# A minibinder interface on phosphoribosyl-ATP pyrophosphohydrolase

The surface that the binder covered on phosphoribosyl-ATP pyrophosphohydrolase was mostly helical. Aromatic and aliphatic side chains lay at its centre, bordered by an acidic patch, an arginine-bearing helix and an exposed loop. All structures and binding effects described here were model predictions, and experiments might show something different.

Target sequence: MSSTTPVQEGSSSGEGLRKQIRCVEEFYSVFSRYPIITTPAVNIGLERIRMCHRLMAEENQEYLDAAEAGDLVEVADALGDKLYILCGTIIAHGMQDIIEDVFAEIHRSNMTKLGSDGKPIRREGDGKILKGPNYSRPDLKGIVESKVVKEEEKK

Starting binder sequence: MEEKRKRAEELIKMMQEGEPMEVEDFDELALLSVDLVLHGVWKAEDTLETLESLADNEKNEENKNSLLAVIYRFVWKIQKANR

The predicted pose of the binder on its target:
Amino acid sequence: MSSTTPVQEGSSSGEGLRKQIRCVEEFYSVFSRYPIITTPAVNIGLERIRMCHRLMAEENQEYLDAAEAGDLVEVADALGDKLYILCGTIIAHGMQDIIEDVFAEIHRSNMTKLGSDGKPIRREGDGKILKGPNYSRPDLKGIVESKVVKEEEKK
Amino acid sequence: MEEKRKRAEELIKMMQEGEPMEVEDFDELALLSVDLVLHGVWKAEDTLETLESLADNEKNEENKNSLLAVIYRFVWKIQKANR
């Protein structure tokens, strides 16, 4: 007799941004006339770019208003909406499959600004944070271009 | 509200007739459409159908992209207001 029906190991965990992006892709498919693209792109139309910026700016202002009013529930609402709109912008640029790698690479680079003691390296006199000997800049070009090449090969 | 309704209807008529439009006209239509629905002057479903018809019939690529942005913004704002 079969002994188990385990929970699938391939289930989405709560660790990645992809889960939230899929929710917003559902919003797109139900309510939007925009086609969903999966290849990273910058040429998505000036008006779409401006719309994405306006929506992000509006939610950013709502965060400030909620925080200054001391309204914890509205802060949560504003932060949730900021994430929702950011995911919509990620989708608009076709970056669903790479944004987590982009984030991880930015984080890796940020953490290379530390000395061997785990603290920022600072210039004497003014305290400016230096790009110590271990600093390396993020390689975002590689991440983006690798995805563009892979999608072109599938066509 | 009457002035806003008349302006929105004017913009829609201009777009239906293929008149030259500026980027600010689409932004204005988006704001007016949301405002008129939120104040009960227009029904959300009818307004969305009108905006979709404008986009479906638009031959100018730049104007069509602007109308798609108007639609997306309208749906987001109305859904948010209905929470």

The 83-residue binder met this surface mainly through helix 4, with support from helices 2 and 3. Each trial modified the reference, meaning the best design so far, and was compared with it. Substitutions always refer to the binder.

## Helix 4 and the C-terminus

In trial 1, N65R probably made no difference to predicted binding. The asparagine had only grazed target Y34 and E47. Arginine formed a salt bridge with E47, but binder E62 also came near that carboxylate, and their repulsion may have cancelled the benefit. The starting design remained the reference.

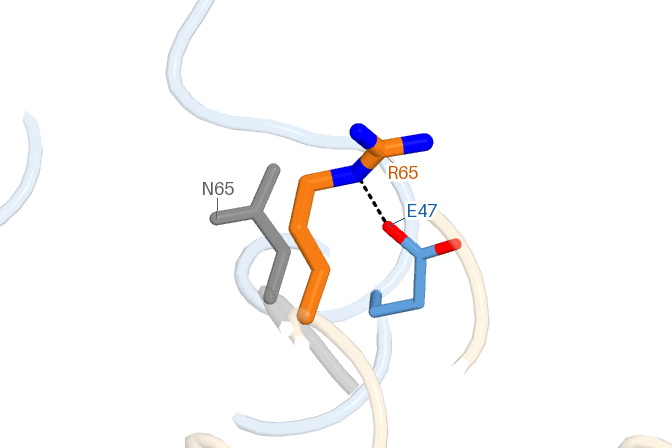
N65R beside target E47, with the old side chain gray, the new one orange and the target's residues blue. Throughout, dashed lines are the polar contacts of just the one model drawn; the discussion ignores those that don't recur across predictions.

The R73W/W76I/K77Y substitutions of trial 2 severely compromised predicted affinity. In the reference, binder W76 lay against target F27, D81, Y84 and I85, while binder R73 and K77 paired with target E58. The variant could not be placed reliably. Losing a large ring and two positive charges was a plausible cause, though their effects could not be separated.

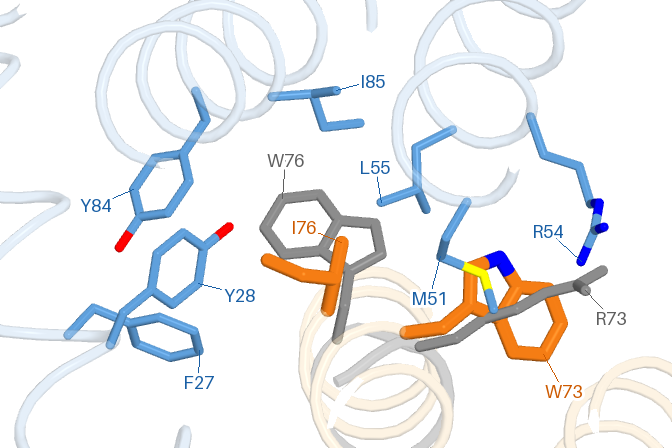
W76I and R73W with target F27, Y28, M51, R54, L55, Y84 and I85.

Swapped into the reference in trial 3, R83Y greatly impaired modelled binding. The binder's terminal arginine had formed salt bridges with target D77 and D81, which neutral tyrosine cannot do. The variant's position was uncertain, but the result suggested that this charge helped anchor the binder.

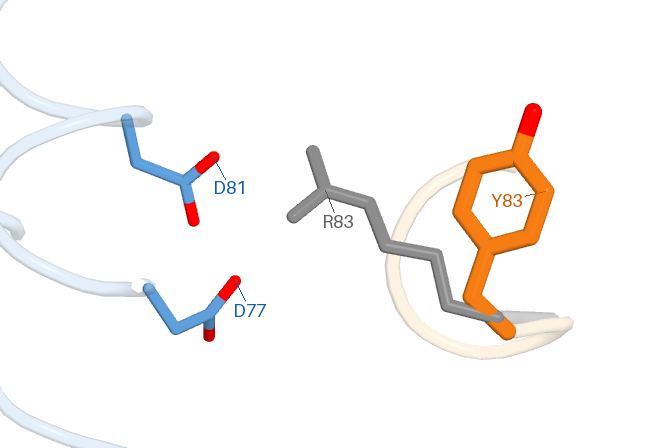
R83Y near target D77 and D81, with the variant laid onto the earlier design's pose.

In trial 4, the modelled complex suggested that S66R/Y72F/R73Y left binding about the same as the reference. Binder R66 rested against target E47, which serine had hardly reached. Y73 lay along target M51, R54 and L55 and hydrogen-bonded to E58. F72 kept target Y28, Y34 and L55 but lost F27, S32 and M51, so gains and losses may have balanced.

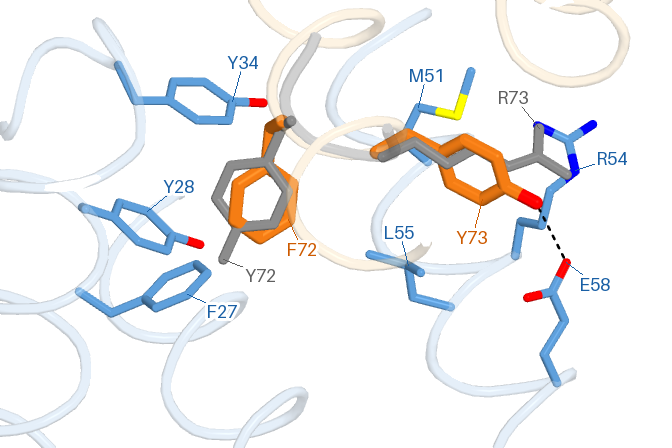
Y72F and R73Y with target F27, Y28, Y34, M51, R54, L55 and E58.

In trial 5, Y72Q/V75I/R83H probably impaired predicted binding. Binder Q72 hydrogen-bonded to target S32 and still touched Y34, but gave up most of the ring's packing. I75 reached target F27 as well as F31, while H83 only brushed target D77 and D81. The added nonpolar contact apparently could not repay the lost packing and salt bridges.

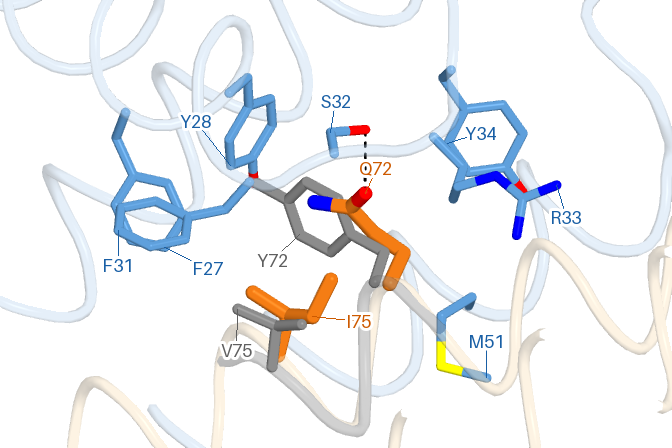
Y72Q and V75I with target F27, Y28, F31, S32 and Y34.

The R73Y substitution, alone in trial 6, greatly boosted predicted affinity. Arginine had paired with target E58, but at the price of sitting beside the positive target R54. Tyrosine kept a link to E58 through a hydrogen bond and laid its ring against M51, R54 and L55. Exchanging repulsion for packing was the likely benefit.

Helix 2 also changed partners: binder V23 met target L46 and R50, and binder E24 paired with R50, while binder D27 lost its bridge to target R54. This variant became the reference. In hindsight, the accompanying substitutions in trial 4 seemed to have masked the value of R73Y.

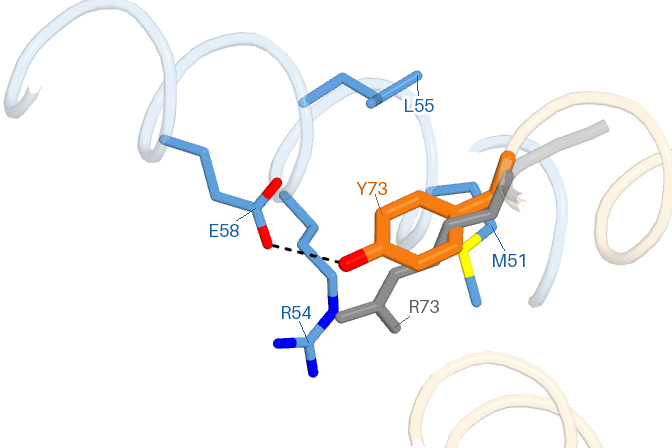
R73Y with target M51, R54, L55 and E58.

## The target's loop and acidic patch

Introduced into the reference in trial 7, L68Y/A69S/Q79M did not appreciably alter computed binding. Binder Y68 extended from target Y34 to its loop neighbours R33 and P35. S69 traded packing against target E47 and R48 for a hydrogen bond to R48, and M79 kept glutamine's partners, target F27 and F31. Binder D27 lost target R50 and M51, perhaps offsetting the gains. Nothing was carried forward.

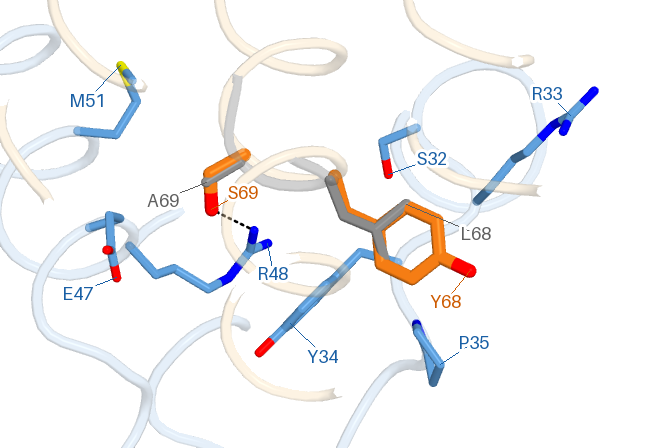
L68Y and A69S with target R33, Y34, P35, E47 and R48.

Modelling in trial 8 suggested that E52D/K80L loosened binding relative to the reference. The shorter D52 retained its salt bridge to target R33 but no longer packed there. L80 touched target D81, Y84 and I85, yet forfeited lysine's bridges to E59, E62 and D81. Leucine was probably a poor partner for clustered carboxylates, although helix 2 also lost contacts.

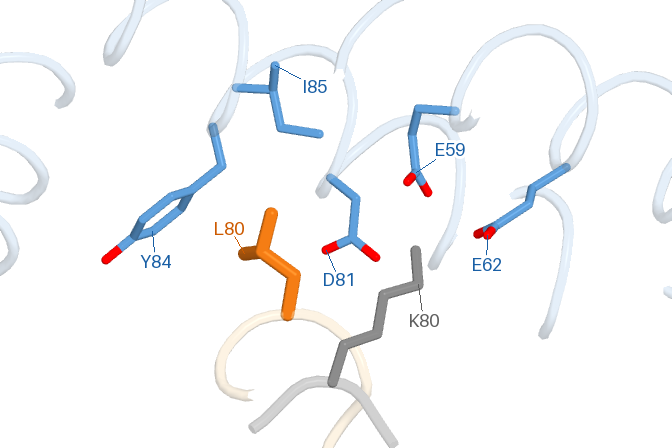
K80L with target E59, E62, D81, Y84 and I85.

In trial 9, K77R/R83Q probably impaired predicted binding by a wide margin. No dependable complex emerged, so the new contacts were unknown. Binder position 77, previously paired with target E58, stayed positive, whereas position 83 lost the charge that had engaged target D77 and D81. Trial 3 made the latter the stronger suspect, without clearing K77R.

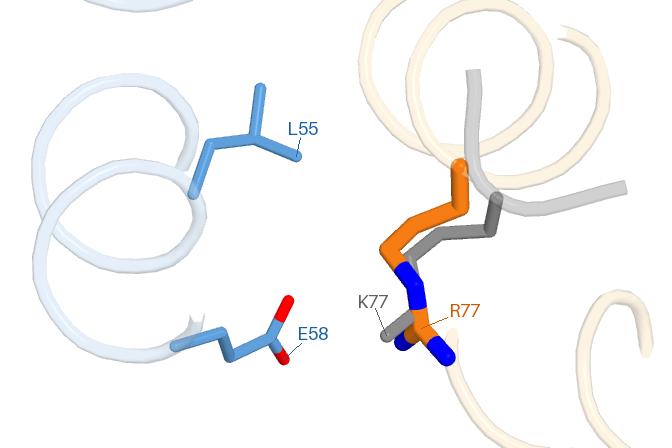
K77R with target L55 and E58.

## Helix 2 and the hydrophobic centre

The D27V/V75Y pair in trial 10 sharply compromised expected affinity. Binder V27 kept contact with target M51 and escaped repulsion from E47, but lost the salt bridge to R50. Y75 met the same target rings as valine, F27 and F31, while binder Q79 lost F31. The missing charge or the added bulk could have been responsible.

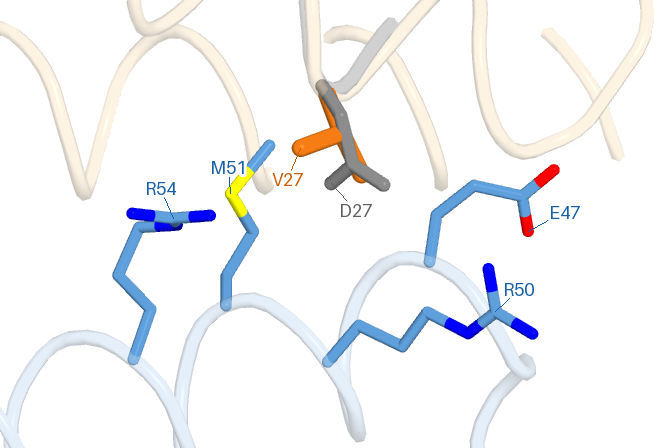
D27V with target E47, R50, M51 and R54.

Placed in the reference in trial 11, V23R/S66R/K80N strongly impaired modelled binding. Binder V23 had nestled against target L46, E47 and R50; arginine instead brought a like charge near R50. N80 scarcely reached the acidic patch that lysine had bridged. R66 gained a salt bridge to target E47, apparently too little to compensate.

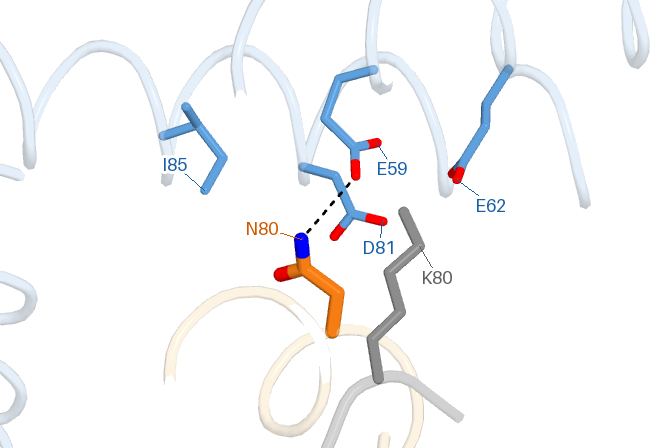
K80N with target E59, E62, D81 and I85.

In trial 12, the modelled complex suggested that S66A/Y72M tightened binding relative to the reference. Binder A66 touched target E47, as serine had. M72 kept target Y28 and exchanged L55 for S32, while binder N65 and A69 gained backbone hydrogen bonds with target Y34. Flexible methionine may have let helix 4 settle against the loop, but neither substitution was tested alone. Both entered the reference.

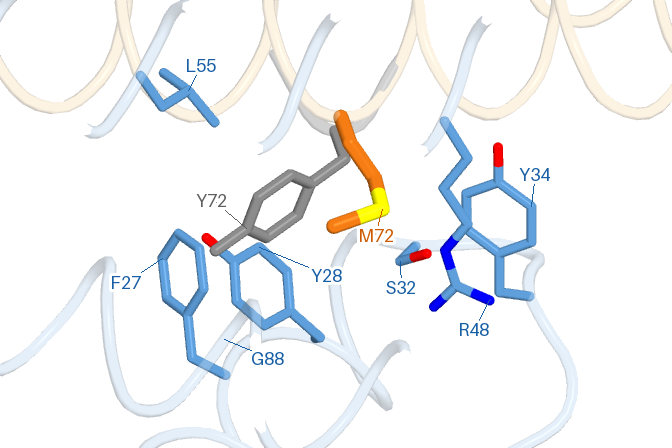
Y72M with target F27, Y28, S32, Y34 and L55.

The N65S/M72Y/Y73H combination in trial 13 compromised predicted affinity. Binder S65 kept the backbone hydrogen bond to target Y34 but lost packing there and a hydrogen bond to I44. H73 retained target M51 and L55, hydrogen-bonding to R54 instead of E58. The restored Y72 touched more of the hydrophobic centre than methionine had, so broader contact at one position did not guarantee a better design.

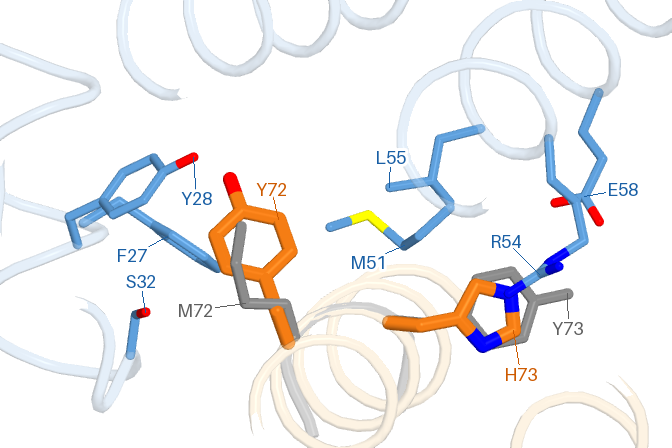
M72Y and Y73H with target F27, Y28, S32, M51, R54, L55 and E58.

Swapped into the reference in trial 14, V23D/F26A/D27V greatly impaired computed binding. Binder D23 made no lasting contact where valine had met target L46, E47 and R50. A26 still touched target E47 with a much smaller side chain, and V27 met target M51 instead of pairing with R50. Helix 4 also lost its backbone hydrogen bonds to target Y34, suggesting that the disturbance spread beyond helix 2.

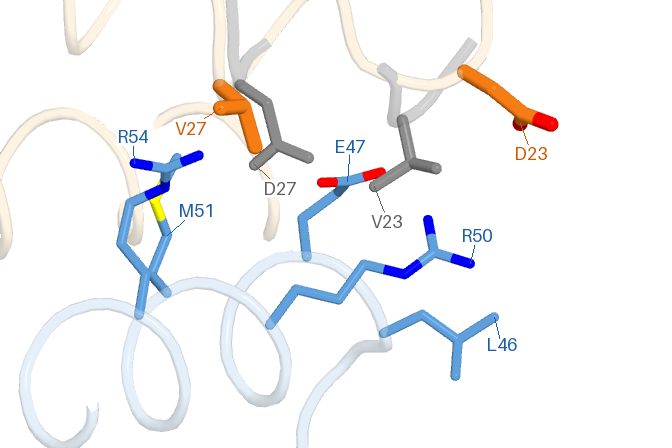
D27V and V23D with target L46, E47, R50, M51 and R54.

Modelling in trial 15 suggested that V23L left binding essentially unchanged. Leucine kept target L46 but not E47 or R50, while binder D27 gained a backbone hydrogen bond with E47. This edge position seemed to tolerate a larger aliphatic group, and the reference kept valine.

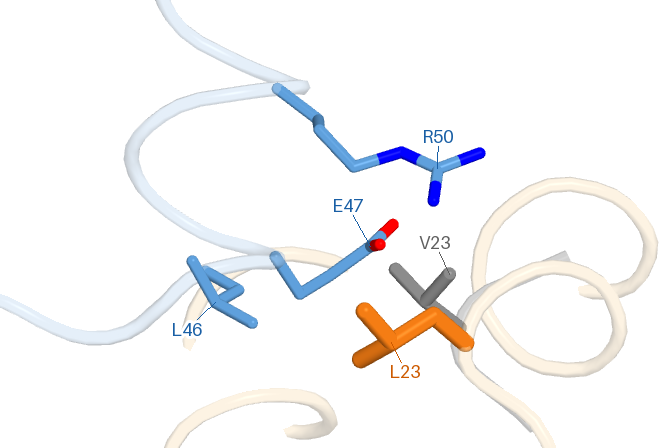
V23L with target L46, E47 and R50.

## The target's arginines and the charged rim

In trial 16, L31D/E52D/L68Y probably improved predicted binding. Binder D31 turned a packing contact with target R54 into a salt bridge. D52 settled against target S32 and R33 and hydrogen-bonded to the backbone of R33, a residue glutamate had only skimmed. Y68 kept target Y34 and exchanged R33 for P35 and R48, while binder E49 gained a bridge to R33.

Better charge matching and a closer fit to the loop were plausible reasons. E52D and L68Y had each appeared in discarded combinations, however, and no substitution could take sole credit. All three joined the reference.

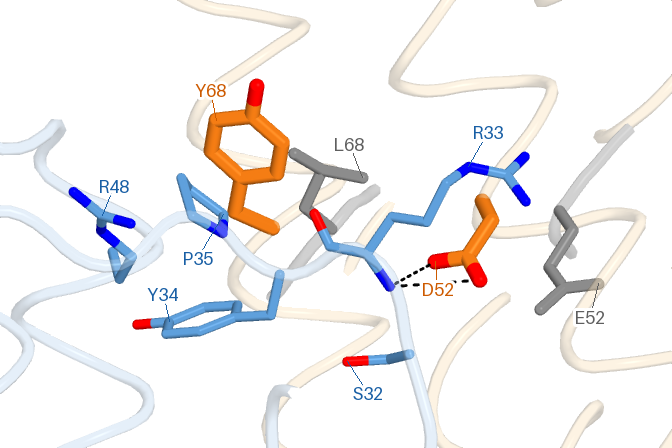
L68Y and E52D with target S32, R33, Y34, P35 and R48.

The D56Y/Y73E substitutions of trial 17 compromised expected affinity. Binder Y56 found no stable partner where aspartate had bridged to target R33. E73 paired with target R54 but sat near the negative E47 and E58, and binder D31 and E49 lost their salt bridges. With both charges nearby on the target, position 73 seemed to expose either an acid or a base to repulsion.

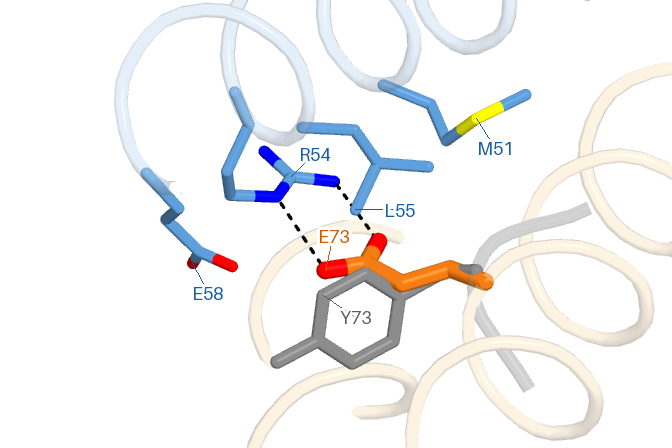
Y73E with target M51, R54, L55 and E58.

Introduced into the current reference in trial 18, R83Y severely impaired modelled binding. Tyrosine held no steady contact with the target, and the bridges to target D77 and D81 disappeared. The result echoed trial 3, suggesting that gains elsewhere had not made the terminal charge dispensable.

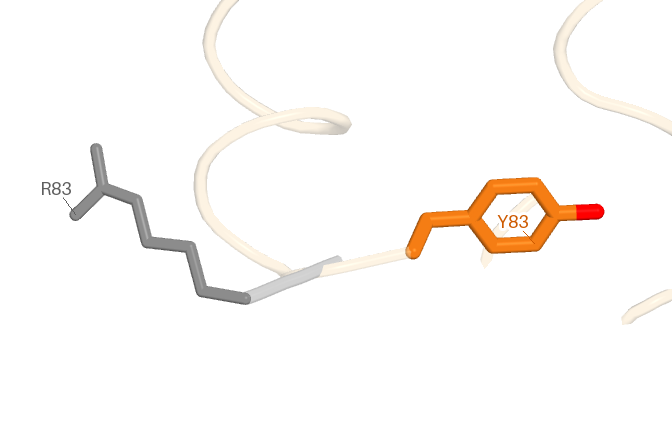
R83Y with the old binder laid onto the new pose and no target residue close enough to be drawn.

In trial 19, the modelled complex suggested that I71M/K77Y/R83Y greatly loosened binding relative to the reference. Binder position 71 shifted from target Y34 to R33. Y77 touched target L55 and replaced lysine's salt bridge to E58 with a hydrogen bond, while Y83 again lacked a partner. R83Y alone could have explained a large loss, leaving the other two effects unresolved.

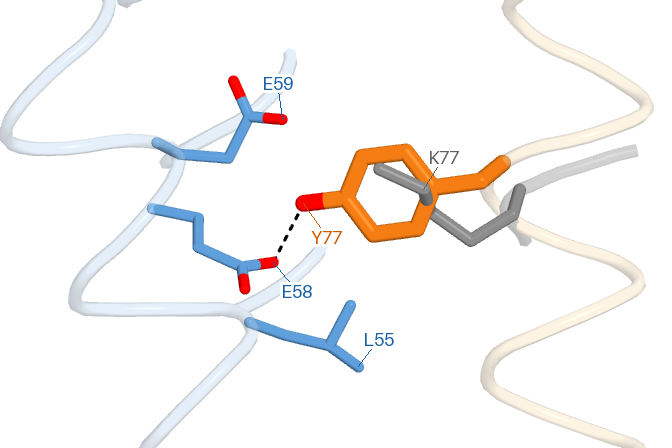
K77Y with target L55, E58 and E59.

## The whole interface

The best design was that of trial 16, carrying L31D/E52D/S66A/L68Y/Y72M/R73Y. It was predicted to bind far better than the start, with a confidently modelled interface.

Final binder sequence: MEEKRKRAEELIKMMQEGEPMEVEDFDELADLSVDLVLHGVWKAEDTLETLDSLADNEKNEENKNALYAVIMYFVWKIQKANR

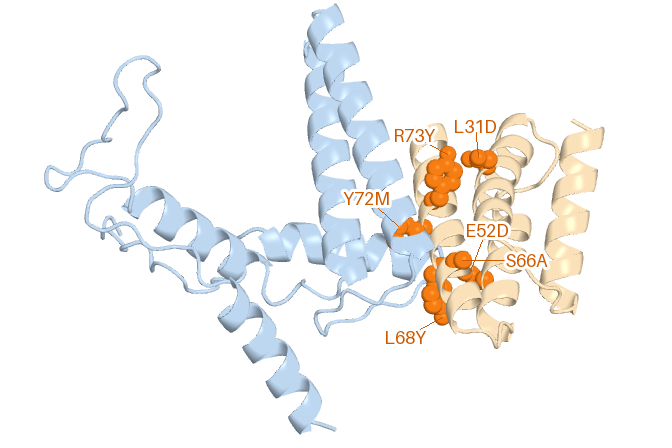
The final complex, with the target pale blue, the binder pale orange and side chains that differ from the start as orange spheres.

The predictions favored a helix 4 that was nonpolar in the middle and positive at its end. Binder M72, V75 and W76 covered the hydrophobic centre around target F27, Y28 and L55. Position 73 did best with tyrosine, a neutral ring among mixed charges and the only gain traced to a single substitution. Binder K77, K80 and R83 matched target E58, E59, E62, D77 and D81, with the firmest evidence for R83.

Around this core, the predictions favored acidic binder residues facing target arginines: D31 opposite R54, and E49, D52 and D56 around R33. A small A66 and an aromatic Y68 also suited the binder, although their support came only from combinations. The changes to avoid, on these predictions, were removing the positive charge at binder position 83 and, less certainly, neutralizing position 80, placing a charge at 23 or 73, or replacing D27 with valine.